The surface this nanobody covers is mostly loop: a stretch near the target's N-terminus, together with part of a helix and the residues just beyond it. The target is a Phage-Barnase-EndoU-ColicinE5/D-RelE like nuclease 3 domain-containing protein from Alicyclobacillaceae. All structures and outcomes here are computed predictions, and none is a measurement.

Target sequence: MPCKEVFTGHVAIQGEDFRRIQEAADRGQNLWRLSPVRTAQEVGTRHLGFRMNDIYTLVEQYRDADSGLMYAVVRVKHRDCVFLVRLYQPVKQGAGGIWVVQSVVEIT

Starting nanobody: QLQLVESGGGLVQAGGSMRLSCAASRNIINYIMGWHRQAPGKQRELVAKIFKLATYYADSVKGRFTISRDNTKNTVYLQMNSLKVEDTAVYYCAAVDVDTNEEYWGQGTQVTVSS

The predicted pose of the binder on its target:
Amino acid sequence: MPCKEVFTGHVAIQGEDFRRIQEAADRGQNLWRLSPVRTAQEVGTRHLGFRMNDIYTLVEQYRDADSGLMYAVVRVKHRDCVFLVRLYQPVKQGAGGIWVVQSVVEIT
Amino acid sequence: QLQLVESGGGLVQAGGSMRLSCAASRNIINYIMGWHRQAPGKQRELVAKIFKLATYYADSVKGRFTISRDNTKNTVYLQMNSLKVEDTAVYYCAAVDVDTNEEYWGQGTQVTVSS
Repeated sequence: MPCKEVFTGHVAIQGEDFRRIQEAADRGQNLWRLSPVRTAQEVGTRHLGFRMNDIYTLVEQYRDADSGLMYAVVRVKHRDCVFLVRLYQPVKQGAGGIWVVQSVVEIT
Repeated sequence: QLQLVESGGGLVQAGGSMRLSCAASRNIINYIMGWHRQAPGKQRELVAKIFKLATYYADSVKGRFTISRDNTKNTVYLQMNSLKVEDTAVYYCAAVDVDTNEEYWGQGTQVTVSS
């Protein structure tokens, strides 16, 4: 049975102001946003149909040569289905930068 | 059982705008709501979907179409701007229950874009 309850494709979260979100993280707020795995989990459970007890694994992190932005790929095992969540850093690159979800694809 | 009823379709000139509505028979907070379309002789394709604050658009409609919802009215909208002849299709509202994985469909509403 396909996992239709998971929201897939290129994702935009309405109302996100990336600079304001980054400023809040700089002040120590919502520090889960500084981790691609935690961001995939928090955004995934709030907006994408994932569950807290799904299995989230960082499988890739790289800098895109064309944009210069840092990207990450988090694998999510949800029931019998496996998804790749692609994230990027829209404001700052590296350890202090927030991560945001770009896309979700099912690979099972 | 969720019932979905589309409205707002019709004839519009190319470059024009149209808003479709999808009225649901129940609260839609825990449903992934979406619009699909099917042109004659083509496969049905996903146009846009929304769940909570997450949205998705097909590349062919990005920047021209906007999906939104009003949970107090149990209604989802598709605002279609800068319409093209290739947007001509029957537009279907669909919902997926995130708890049960069940899928529900409306009857469709015809959108015809004339040049």

Numbering is sequential along each chain, without an antibody scheme. Each variant makes one substitution in the template, meaning the best binder design so far.

The first variant changes lysine 49 to threonine in CDR2. The lysine rests against target Phe7 and hydrogen-bonds to both the backbone and side chain of target Thr8. The variant shows poorer predicted binding, and lysine stays. No reliable bound structure emerges, but threonine is probably too short to reach the same partners.

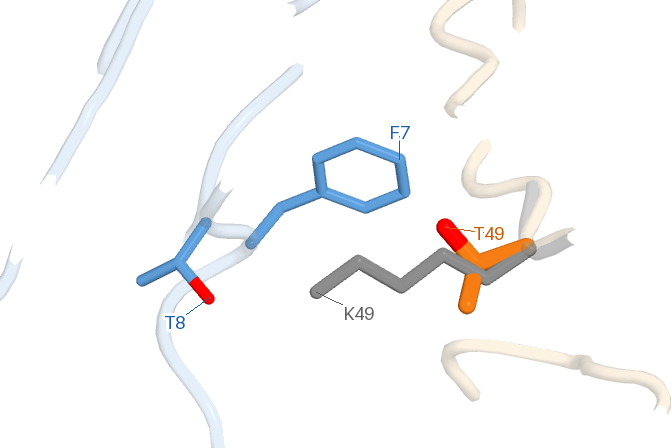
Lysine 49 to threonine, laid onto the earlier design's pose, with the old side chain gray, the new one orange, and target Phe7 and Thr8 blue. Each close-up shows one of several predicted models, with close polar atoms joined by dashes; the description keeps to bonds found in a majority of the models.

In CDR3, asparagine 101 goes to glutamate. The asparagine touches target Met1 and Lys4 and hydrogen-bonds to the target backbone at Pro2, Lys4 and Glu5. The modelled interface is likely worse than the template's, so the substitution is dropped. The variant cannot be placed with confidence. Glutamate lacks the amide's hydrogen-bond donor, and its charge may be unwelcome beside target Glu5.

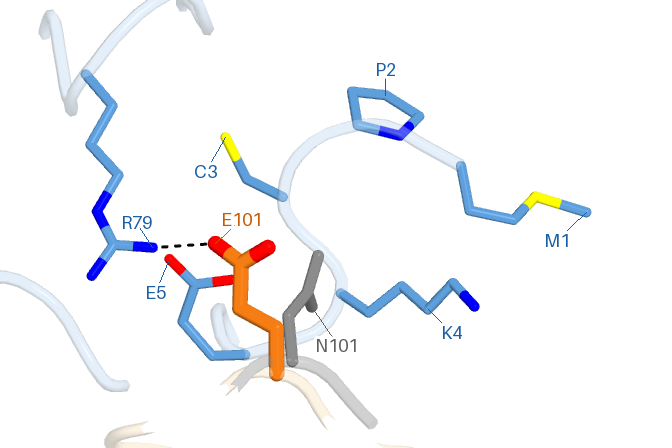
Asparagine 101 to glutamate, with target Met1 through Glu5 and Arg79.

Glutamate 103 to aspartate shortens a CDR3 side chain that forms a salt bridge with target Lys4. Introduced into the template, it produces no net change in predicted binding, and glutamate is retained. Aspartate keeps the salt bridge, although binder Asn101 loses its hydrogen bond to the backbone of that lysine. Between these two acids, length seems to matter little.

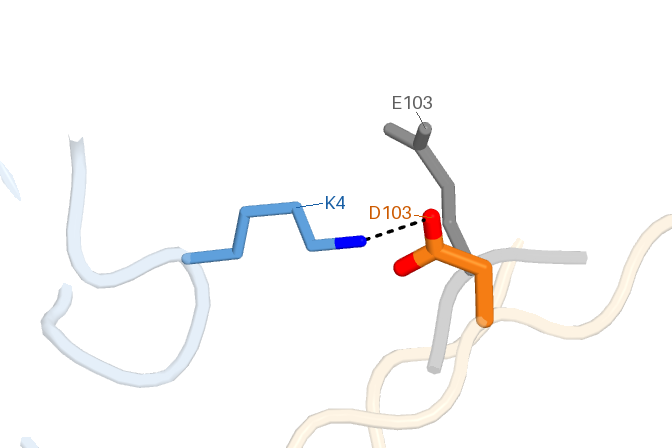
Glutamate 103 to aspartate, beside target Lys4.

Next is isoleucine 32 to phenylalanine in CDR1, where the isoleucine lies against target Glu5 and Phe7. This is expected to make for a worse binder, and isoleucine stays. There is no dependable pose to inspect, though the larger, rigid ring may not fit the space that isoleucine occupies.

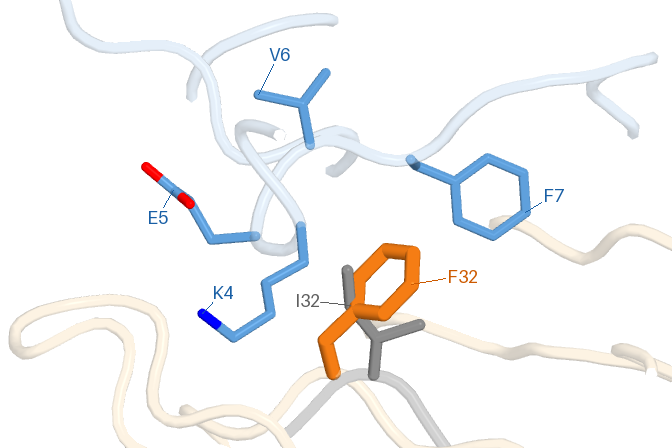
Isoleucine 32 to phenylalanine, with target Lys4 through Phe7.

Phenylalanine 51 to leucine alters a CDR2 residue that sits against target Phe7, His47 and Leu48, where loop and helix meet. The variant shows better predicted binding and becomes the template. Leucine touches the same three residues, while binder Asn101 loses its hydrogen bond to the target Pro2 backbone. These contacts do not explain the gain; perhaps a smaller, more flexible hydrophobic side chain settles into the patch more easily.

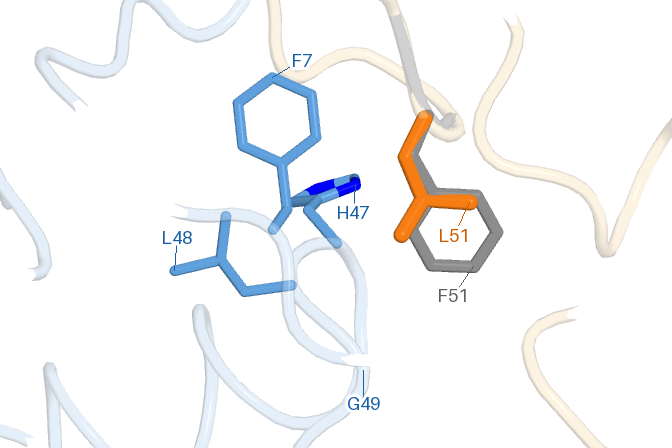
Phenylalanine 51 to leucine, among target Phe7, His47, Leu48 and Gly49.

Two residues along, leucine 53 goes to alanine. The leucine contacts target His47, and its backbone hydrogen-bonds to that of target Gln14. The computed interface is likely equal to that of the template, which keeps its leucine. Alanine preserves the backbone pairing and makes a hydrogen bond from its own backbone to target His47, suggesting that this position works largely through the main chain.

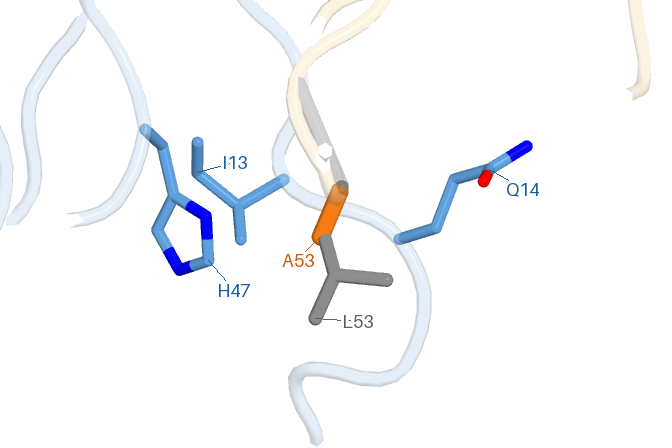
Leucine 53 to alanine, near target Ile13, Gln14 and His47.

Leucine 51 to asparagine puts an amide where the template meets target Phe7, His47 and Leu48. It produces a large loss in predicted binding, and leucine remains. The complex is too uncertain to assign contacts. Since the two side chains are similar in size, polarity is the likely cause: burying an amide costs its bonds to water, and this patch may offer nothing in return.

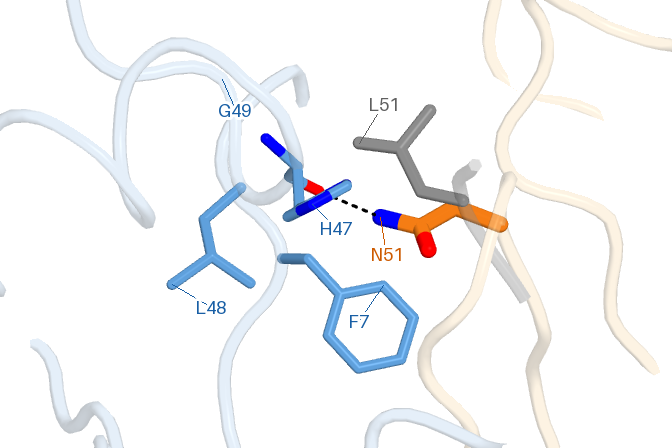
Leucine 51 to asparagine, with target Phe7, His47 and Leu48.

The next substitution is asparagine 101 to serine. In the current template, the asparagine touches target Lys4 and hydrogen-bonds to the target backbone at Lys4 and Glu5. Serine is predicted to make for a better binder and is carried forward with Leu51. It hydrogen-bonds to the side chain of target Glu5. A compact hydroxyl may meet this loop with better geometry than the longer amide can.

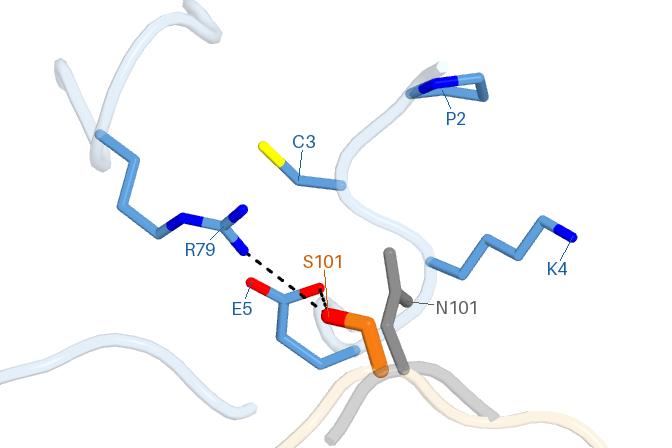
Asparagine 101 to serine, alongside target Pro2 through Glu5 and Arg79.

Serine 101 to isoleucine exchanges that hydroxyl, bonded to target Glu5, for a branched hydrocarbon. The variant shows poorer computed binding, so serine stays. Isoleucine leans on target Lys4 and Glu5 but makes no hydrogen bond. Nonpolar contact with these charged residues apparently does not repay the lost polar interaction.

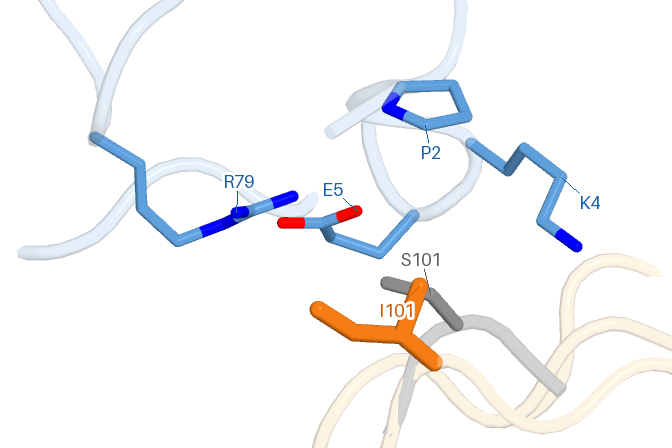
Serine 101 to isoleucine, with target Pro2, Lys4, Glu5 and Arg79.

Back in CDR2, leucine 51 goes to serine at the contact with target Phe7, His47 and Leu48. The predicted interface is likely far worse than the template's, and leucine is kept. No trustworthy pose results. Serine is both small and polar, and together with the asparagine result it suggests that this patch needs a hydrophobic side chain to cover it.

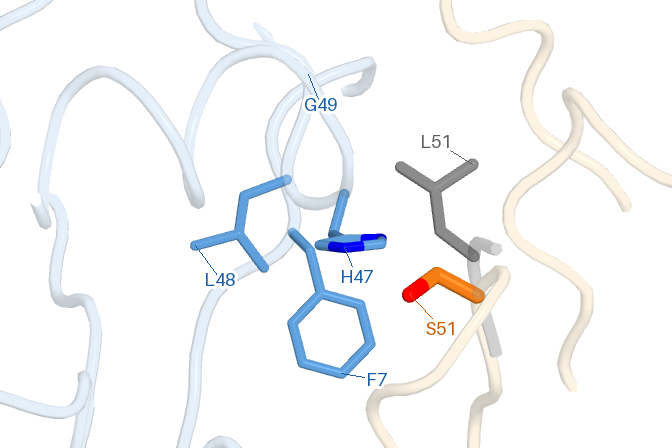
Leucine 51 to serine, near target Phe7, His47 and Leu48.

Valine 98 to proline changes a CDR3 residue that only grazes target Glu5, Gly49 and Arg51. Introduced into the template, it produces a gain in modelled binding and joins Leu51 and Ser101. Proline itself just brushes target Glu5 and Arg51. Elsewhere, binder Ser101 gains a hydrogen bond to the target Pro2 backbone and binder Glu103 settles against target Lys4, while binder Tyr56 loses contact with target Gly9. The benefit may be indirect, with the proline ring restricting CDR3 to a shape that presents its neighbours well.

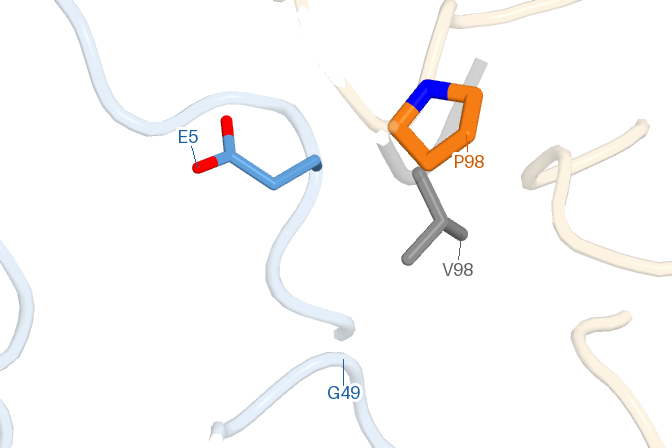
Valine 98 to proline, beside target Glu5 and Gly49.

Serine 101 to tyrosine follows. The serine now hydrogen-bonds to the target backbone at Pro2 and Lys4, as well as to target Glu5. Tyrosine is expected to make for a worse binder and is not kept. It lies against target Glu5 and Arg79 and hydrogen-bonds to target Arg51 and Arg79, while binder Tyr56 regains target Gly9. These new contacts seem to be worth less than the serine's short-range bonds to the loop.

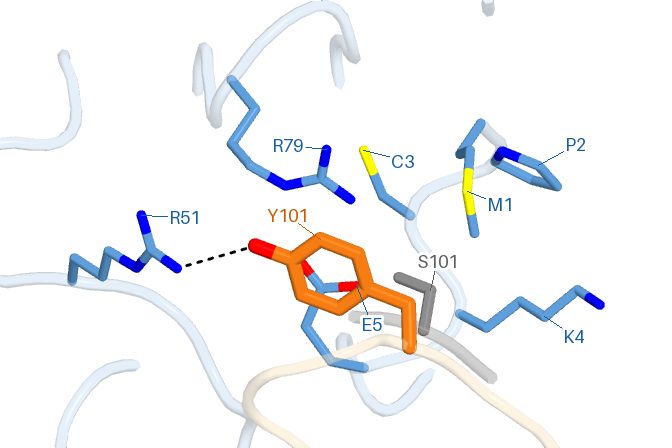
Serine 101 to tyrosine, with target Met1 through Glu5, Arg51 and Arg79.

Serine 101 to aspartate starts from the same hydrogen bonds to target Pro2, Lys4 and Glu5. The variant shows poorer predicted binding, leaving the template as it is. Aspartate touches target Lys4 and bonds to the target backbone at Lys4 and Glu5, and the backbone of binder Ile67 gains a hydrogen bond to target Gln14. However, the new carboxylate sits close to that of target Glu5. Repulsion is a plausible cause, consistent with the earlier glutamate result here.

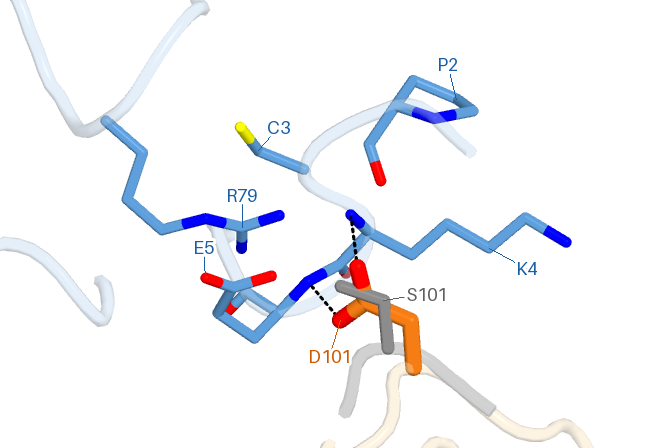
Serine 101 to aspartate, alongside target Pro2 through Glu5 and Arg79.

Also in CDR3, valine 96 goes to asparagine. The valine rests on target Lys4. The computed interface is likely far worse than the template's, and valine stays. Asparagine still touches that lysine, and binder Ile32 adds a contact with target Val6, so the contacts do not account for the loss. Valine may better suit the hydrocarbon stem of the lysine, or help support the base of CDR3.

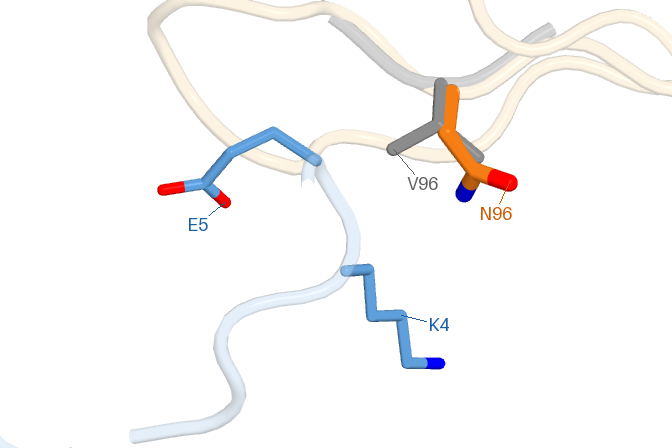
Valine 96 to asparagine, near target Lys4 and Glu5.

Alanine 54 to valine enlarges a CDR2 side chain in contact with target Phe7 and His47. It produces a large loss in predicted binding, and alanine is retained. The variant has no well-defined placement on the target. A single methyl may be all that fits against the two rings, so that a branched side chain pushes CDR2 away.

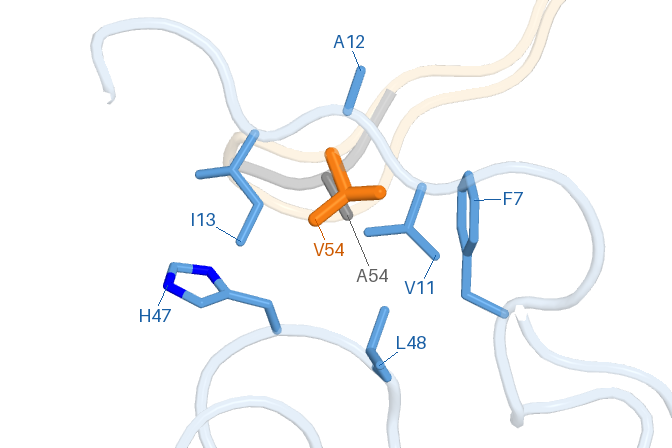
Alanine 54 to valine, among target Phe7, Val11 through Ile13, His47 and Leu48.

Next door, threonine 55 goes to phenylalanine. The threonine pairs backbone to backbone with target Ala12, bonds to that same backbone through its hydroxyl, and touches target Gln14. Phenylalanine is predicted to make for a better binder and enters the template. The backbone pairing survives, and the new residue spreads across target Ala12, Ile13 and Gln14. Binder Ser101 also gains a hydrogen bond to target Arg79. The broader packing probably outweighs the lost hydroxyl bond.

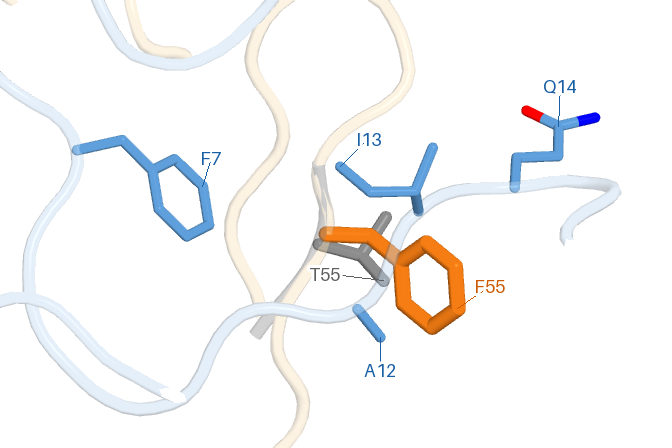
Threonine 55 to phenylalanine, with target Phe7, Ala12, Ile13 and Gln14.

The best design overall carries four substitutions: phenylalanine 51 to leucine, threonine 55 to phenylalanine, valine 98 to proline and asparagine 101 to serine. Its predicted binding is far better than that of the starting nanobody, and its interface is modelled with confidence.

Final nanobody: QLQLVESGGGLVQAGGSMRLSCAASRNIINYIMGWHRQAPGKQRELVAKILKLAFYYADSVKGRFTISRDNTKNTVYLQMNSLKVEDTAVYYCAAVDPDTSEEYWGQGTQVTVSS

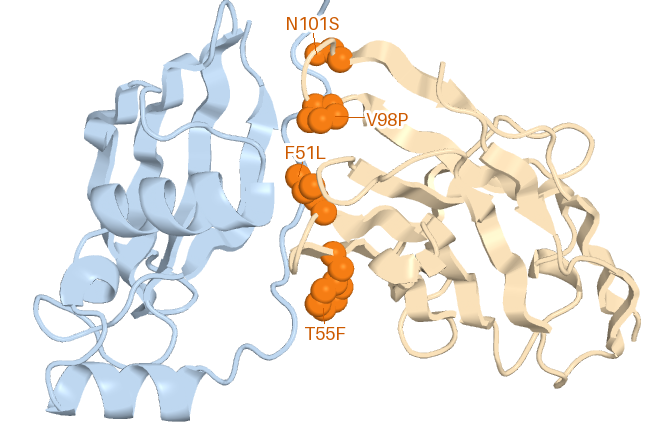
The whole final complex, with the target pale blue, the binder pale orange, and side chains that differ from the start as orange spheres.

The predictions favor a binder whose CDR2 fits closely around target Phe7, His47 and Leu48. Binder position 51 wants a hydrophobic side chain, with leucine preferred to phenylalanine, and position 54 does much better with alanine than with valine. Binder positions 53 and 55 pair with the target backbone at Gln14 and Ala12; the former accepts leucine or alanine, while the latter benefits from an aromatic ring. Binder Ile32 and Lys49 also contact target Phe7, and each is preferred to the one alternative tried.

Against the charged stretch at target Lys4 and Glu5, the predictions favor a CDR3 with valine at 96, proline at 98, a small neutral hydroxyl at 101, and either acid at 103 for the salt bridge. The binder changes most worth avoiding are polar residues at 51, asparagine at 96 and added bulk at 54, followed by acidic or bulky residues at 101, phenylalanine at 32 and threonine at 49.